# Designing a nanobody against IscR

The target is the iron-sulfur cluster regulator IscR.

Target sequence: MLAITAKSPYALRALAELARAGGEAPVPLGEIARRRDVPVQFLEGLFGTLRRGGVLQSQRGVKGGYSFARPPREITVLEIVEMLEGDLGAEARGAGSVWSEATEALRGVLGEITVAEVAEREAAAATAPMYHI

Starting nanobody, numbered sequentially along the chain: QVQLVESGGGSVQAGGSLRLSCAASGVTDRIHSMGWFRQAPGKQREFVAAINVKSGATYYADSVKGRFTITRDNAKNTMYLQMDSLKPEDTAVYYCNAFVIWSRTDDETYWGQGTQVTVSS

Structure prediction before any mutation:
Amino acid sequence: MLAITAKSPYALRALAELARAGGEAPVPLGEIARRRDVPVQFLEGLFGTLRRGGVLQSQRGVKGGYSFARPPREITVLEIVEMLEGDLGAEARGAGSVWSEATEALRGVLGEITVAEVAEREAAAATAPMYHI
Amino acid sequence: QVQLVESGGGSVQAGGSLRLSCAASGVTDRIHSMGWFRQAPGKQREFVAAINVKSGATYYADSVKGRFTITRDNAKNTMYLQMDSLKPEDTAVYYCNAFVIWSRTDDETYWGQGTQVTVSS
Repeated sequence: MLAITAKSPYALRALAELARAGGEAPVPLGEIARRRDVPVQFLEGLFGTLRRGGVLQSQRGVKGGYSFARPPREITVLEIVEMLEGDLGAEARGAGSVWSEATEALRGVLGEITVAEVAEREAAAATAPMYHI
Repeated sequence: QVQLVESGGGSVQAGGSLRLSCAASGVTDRIHSMGWFRQAPGKQREFVAAINVKSGATYYADSVKGRFTITRDNAKNTMYLQMDSLKPEDTAVYYCNAFVIWSRTDDETYWGQGTQVTVSS
């Protein structure tokens, strides 16, 4: 069974914002919440999970916020999704070969895309000529 | 200059229900979102639920989804957390907070003082 909730898309977009900031300085969650119009409380929950999973690191204080603990080009979308949603397709492996095949295809696609690539794709979409109309 | 006052905490047996309230006062027209966090003794504070004030969209931690419901009464500037099917692991001090956006580069988070929820087996 494929079980991806709204958490994963929100988390990936927030991580793309963090990657776009580009520097080594932490980014406050409030800045991301404002840009994405998402409750900061929800982002804190997601980023807390990702910090415990070794994707993000945090710094306290006035200059505090979140930054990547590992390079975003080395972090796959699959890794983020499974950290937030659990093992994709664990139940599908018992449901027969068709569902196992679909799950492995999804895992394959998500495993080939990095957080850095998500950020690049969003940056490219923002500059596309069709948005100038 | 937002003040938040929680109420509705207490003790209940496992399987029971409680409803928490968080009344906001002061300069409330710039509140972007409100949320609930909880902290059990010796543990880190964790997210429970949040609501976007303008859109009404709601967000839940996995551990409470399907059991807790966050709502808001815009006229009273009061947020509620209906907690059903309570478990001993829900025992914690529950804090509400409000995220206020003053400008594109200026924001602030306000916290209540907390209300104790105790769930006995």

All structures and binding outcomes here come from computed predictions of the interface, not from measurements.

## 1. N52Y

How does N52Y in CDR2 compare with the reference, the best design so far?

Result: The replacement is predicted to be very harmful. Binder N52 only grazes target loop residues D37 and P39, and with tyrosine no reliable binding pose emerges. A rigid ring may fit poorly beside this loop.

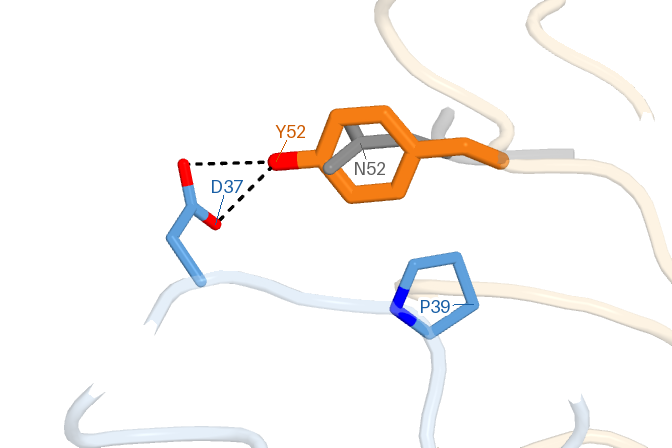
N52Y near target D37 and P39, with the old side chain gray, the new one orange and target residues blue. Each close-up shows one of several predicted models, with close polar atoms joined by dashes; the text goes by what most predictions agree on, which may be fewer bonds.

## 2. F99L

What does F99L do in CDR3?

Result: This variant is inferior by the score. Binder F99 rests against target G30, A33 and V40, whereas the leucine variant cannot be placed confidently. A broad ring probably covers these small residues better than a branched chain.

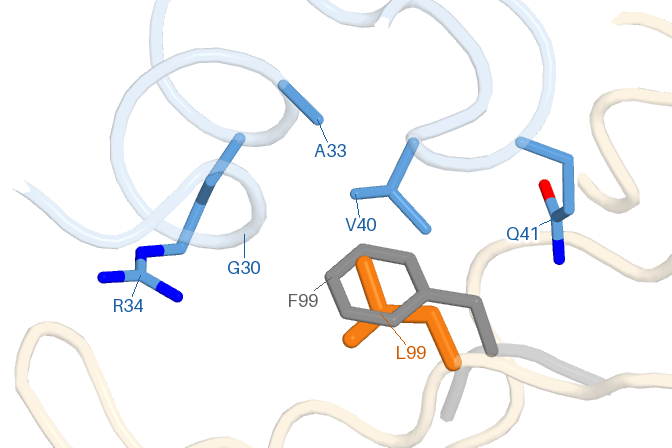
F99L with target G30, A33 and V40.

## 3. S33H and M34T

How do S33H and M34T fare together in CDR1?

Result: The pair is predicted to be severely damaging. Binder S33 lies against target P39 and hydrogen-bonds to target Q41 through both backbone and side chain, while binder M34 merely brushes Q41. The variant's pose is uncertain. Histidine may crowd serine's site, though either replacement could be responsible.

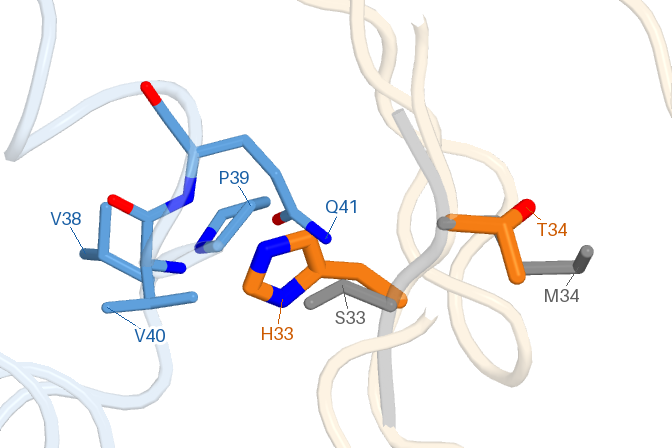
S33H and M34T, overlaid on the reference pose, with target P39 and Q41.

## 4. N97S and D107E

What follows from N97S and D107E in CDR3?

Result: They are predicted to be tolerated, with no clear gain. Binder S97 still hydrogen-bonds to target Q41 but loses asparagine's packing against it. Binder E107 retains aspartate's salt bridge to target R34 and also reaches target G30. Preserving both polar links may explain the tie.

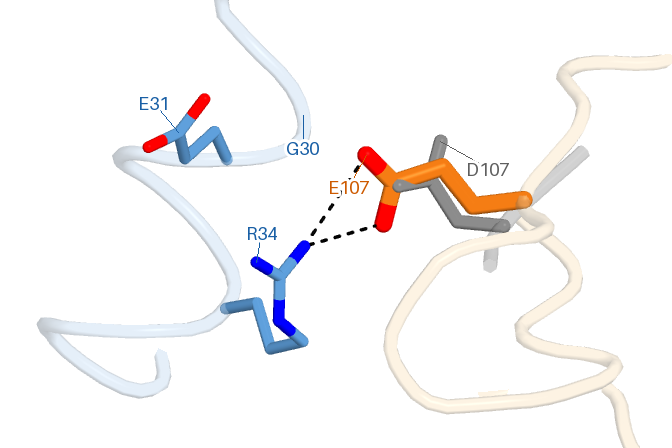
D107E with target G30, E31 and R34.

## 5. Y59Q and R104F

What happens with Y59Q in CDR2 and R104F in CDR3?

Result: The variant is far inferior by the score. Binder Y59 sits against target Y10, P39 and F42, and the backbone of binder R104 hydrogen-bonds to target R34. No dependable pose remains. Removing a ring from a hydrophobic patch is a plausible cause, but the replacements are not separated.

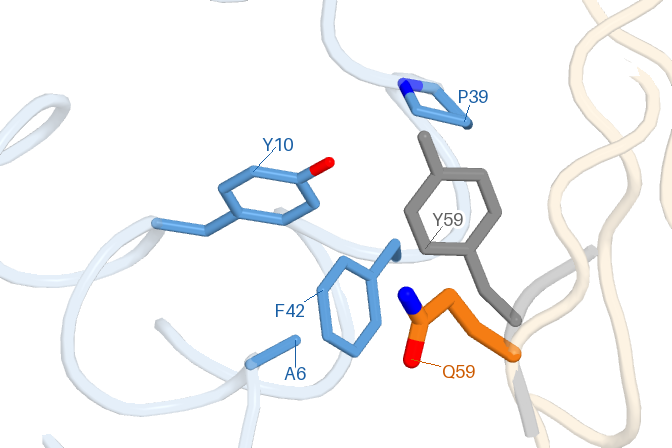
Y59Q with target Y10, P39 and F42.

## 6. D107Q

How does the neutral amide of D107Q compare?

Result: It is predicted to be harmless, about level with the reference. Binder Q107 gives up the salt bridge to target R34, instead touching target G30 and hydrogen-bonding to the backbone of target E31. Binder F99 also loses target A33, and binder R104 its backbone bond to R34. The new contacts may offset these losses.

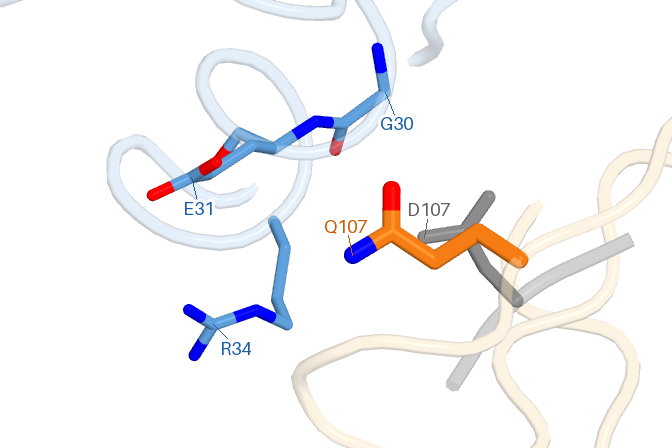
D107Q with target G30, E31 and R34.

## 7. I101L

Does I101L in CDR3 make a difference?

Result: The score is essentially unchanged. Leucine, like isoleucine, leans on target R34, suggesting that either hydrophobic shape suits this contact.

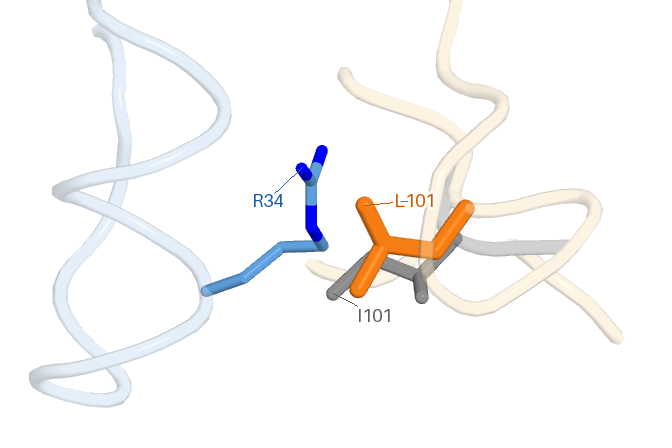
I101L beside target R34.

## 8. A50Y

What is the effect of A50Y in CDR2?

Result: The prediction is that it is very damaging. Binder A50 packs against target P39, and the tyrosine variant finds no convincing pose. Space that fits a methyl group probably cannot hold a ring.

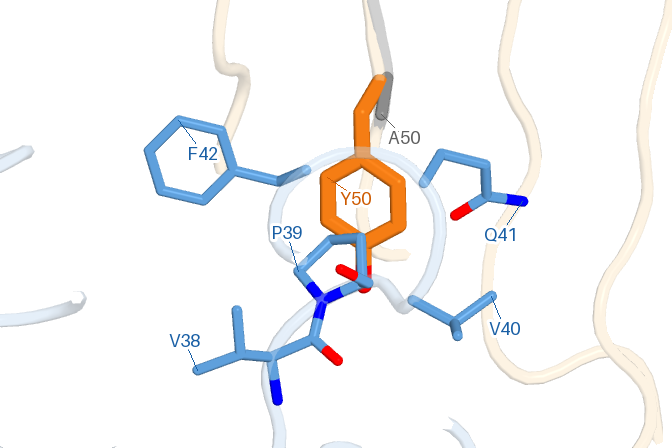
A50Y, overlaid on the reference pose, with target P39 and its neighbors.

## 9. D107P

How does D107P fare?

Result: Proline is predicted to be highly harmful, leaving the pose unresolved. It cannot form aspartate's salt bridge to target R34, but neither does the tolerated glutamine. Its constrained backbone, which could distort CDR3, is therefore a likelier cause than the lost charge.

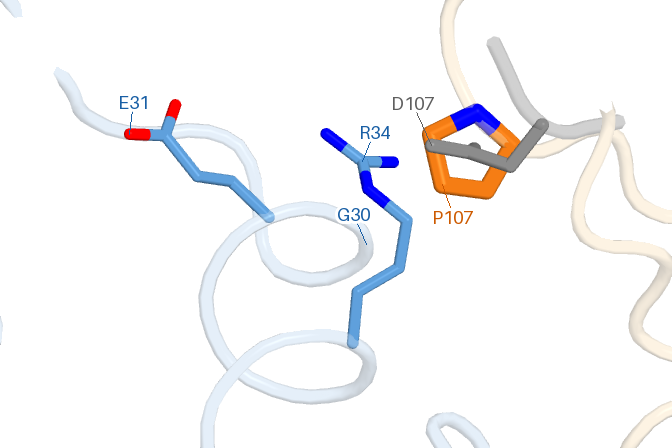
D107P, overlaid on the reference pose, with target G30, E31 and R34.

## 10. Y59K and F99L

What comes of combining Y59K with F99L?

Result: By the score, the combination is far inferior. It removes the binder rings facing target Y10, P39 and F42 and target G30, A33 and V40, and yields no trustworthy pose. F99L alone costs less, suggesting that lysine at the hydrophobic patch adds to the damage.

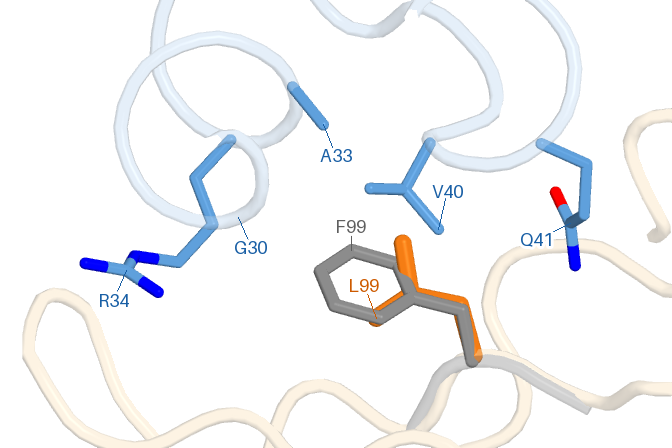
F99L, overlaid on the reference pose, with target G30, A33 and V40.

## 11. R104S

What does R104S do on its own?

Result: This replacement is predicted to be helpful, and the variant becomes the reference. The hydrogen bond to target R34 persists, since it uses the binder's backbone. The contacts do not explain the gain, though removing a positive charge near R34 might ease repulsion.

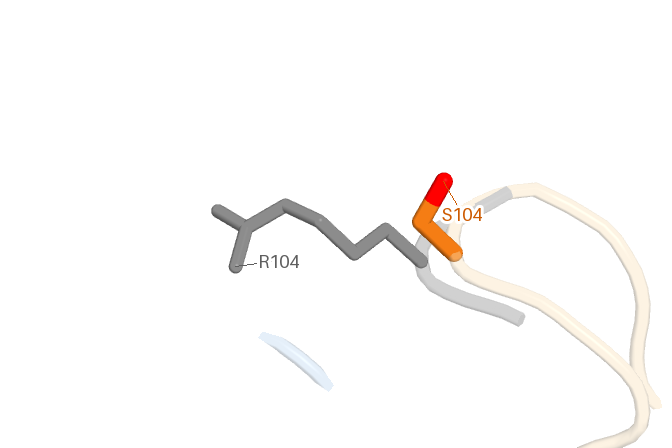
R104S, with no target residue close enough to be drawn.

## 12. G35V and T109R

How do G35V in CDR1 and T109R in CDR3 affect the reference?

Result: Together they are predicted to be severely harmful. Binder G35 and T109 only skim target Q41 and V40, respectively, yet the variant has no reliable pose. Both replacements add bulk, and either might crowd the interface or disturb the nanobody's fold.

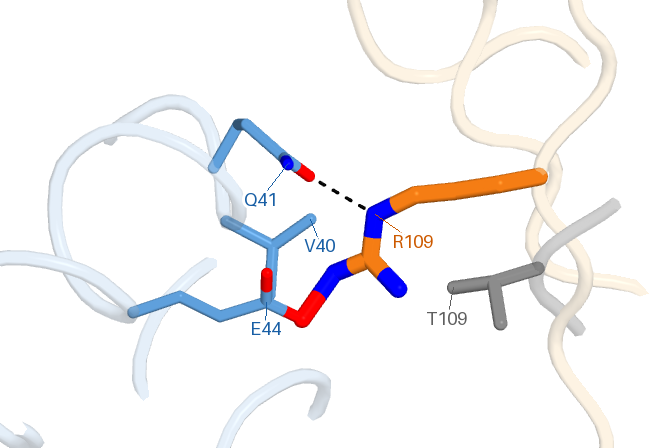
T109R with target V40, Q41 and E44.

## 13. K54R

Does K54R in CDR2 change the prediction?

Result: It is predicted to be tolerated but brings no clear advantage, so the reference stays. Binder K54 has no consistent target contact, whereas arginine forms a salt bridge with target D37. An extra charge pair evidently need not improve the score.

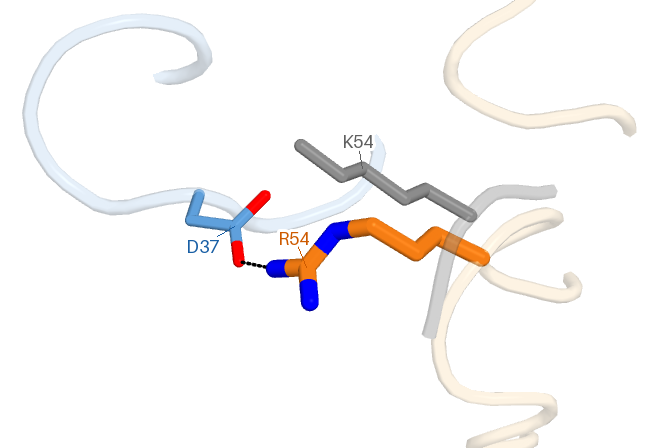
K54R beside target D37.

## 14. S33Y

What happens when S33Y is made alone?

Result: The variant is much inferior by the score and cannot be positioned with confidence. Binder S33 nestles against target P39 while hydrogen-bonding to target Q41. Together with the histidine variant, this suggests that the site has too little room for a ring.

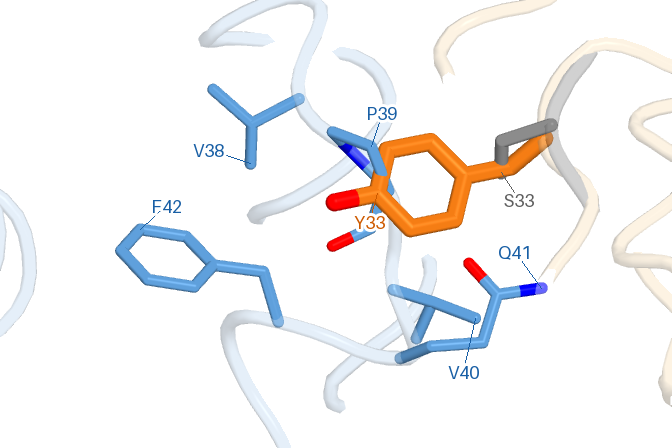
S33Y, overlaid on the reference pose, with target P39 and Q41.

## 15. N52R and Y59F

How do N52R and Y59F fare together in CDR2?

Result: The pair is predicted to be advantageous and joins R104S in the new reference. Binder R52 turns a glancing contact into a salt bridge with target D37, reaching it with a flexible, charged chain that tyrosine lacks. Binder F59 keeps the packing against target Y10, P39 and F42, so the hydroxyl appears dispensable. Neither replacement can be credited alone.

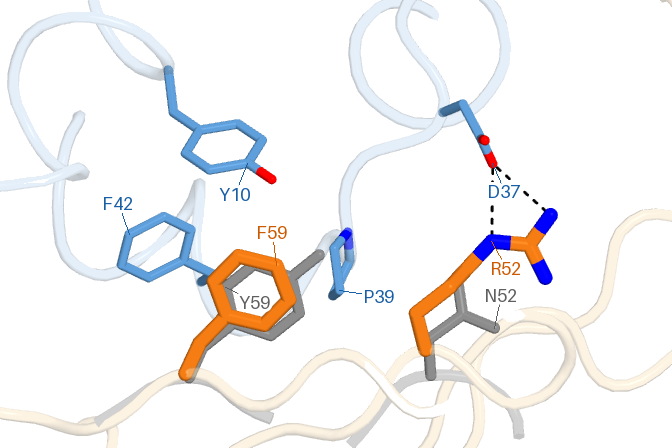
N52R and Y59F with target Y10, D37, P39 and F42.

## 16. K54R and S104R

What follows from K54R together with S104R?

Result: This variant is inferior by the score. Neither residue at binder position 54 holds a steady target contact, and position 104 keeps its backbone bond to target R34. Because S104R undoes an earlier gain, it is the likelier cause, though the contacts do not show why.

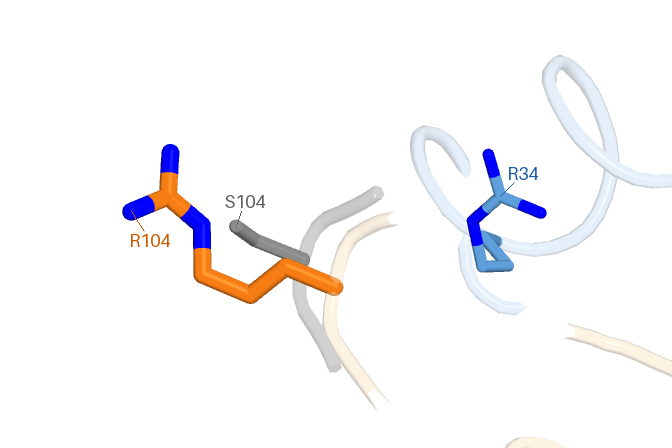
S104R near target R34.

## 17. M34S and K54R

What do M34S and K54R do together?

Result: They are predicted to be harmless, with no real gain, and are not carried forward. Binder S34 grazes target Q41 just as methionine does, and binder R54 again has no lasting target partner. With the contacts unchanged, a similar outcome is unsurprising.

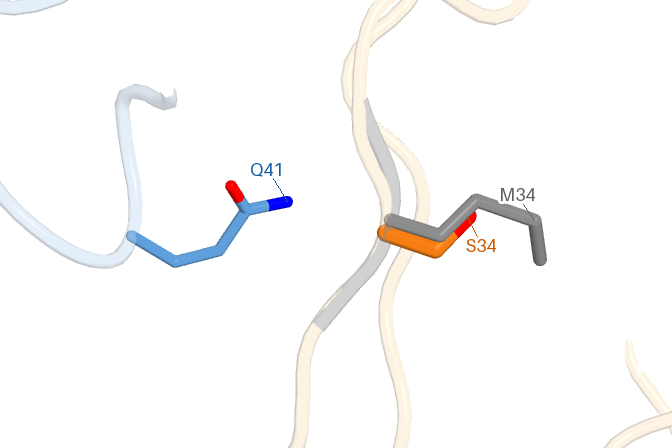
M34S near target Q41.

## What the predictions favor

The best design is variant 15, carrying N52R, Y59F and R104S. It is far superior to the start by the score, and its predicted interface is moderately confident.

Final sequence: QVQLVESGGGSVQAGGSLRLSCAASGVTDRIHSMGWFRQAPGKQREFVAAIRVKSGATFYADSVKGRFTITRDNAKNTMYLQMDSLKPEDTAVYYCNAFVIWSSTDDETYWGQGTQVTVSS

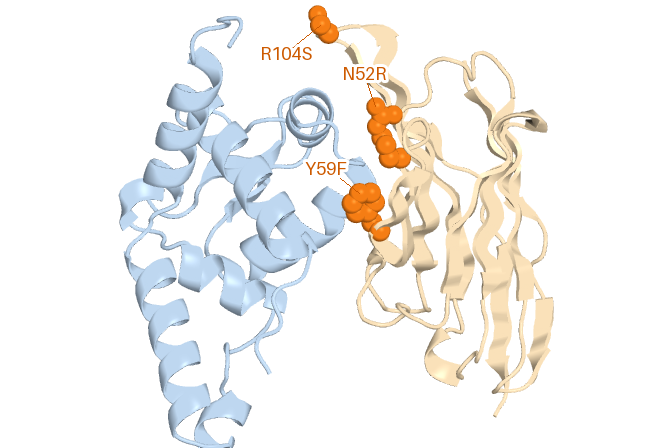
The final complex, with the target pale blue, the binder pale orange and side chains that differ from the start as orange spheres.

The predictions favor aromatic rings at binder position 59, against target Y10, P39 and F42, and at 99, against target G30, A33 and V40. Near target P39 and Q41 they favor small binder residues, S33 and A50, with a hydrogen-bonding side chain at 97. The binder's untested framework residues F37 and F47 also pack around Q41.

Polar contacts complete the interface: binder H32 and R52 meet target D37, and binder D62 pairs with target K7. Around target R34, the preference is for isoleucine or leucine at binder position 101, serine over arginine at 104, and aspartate, glutamate or glutamine at 107.

The predictions argue against rings at binder positions 33, 50 and 52, leucine at 99 and proline at 107. Glutamine or lysine at 59 and added bulk at 35 or 109 also look unfavorable, though these appear only in paired replacements.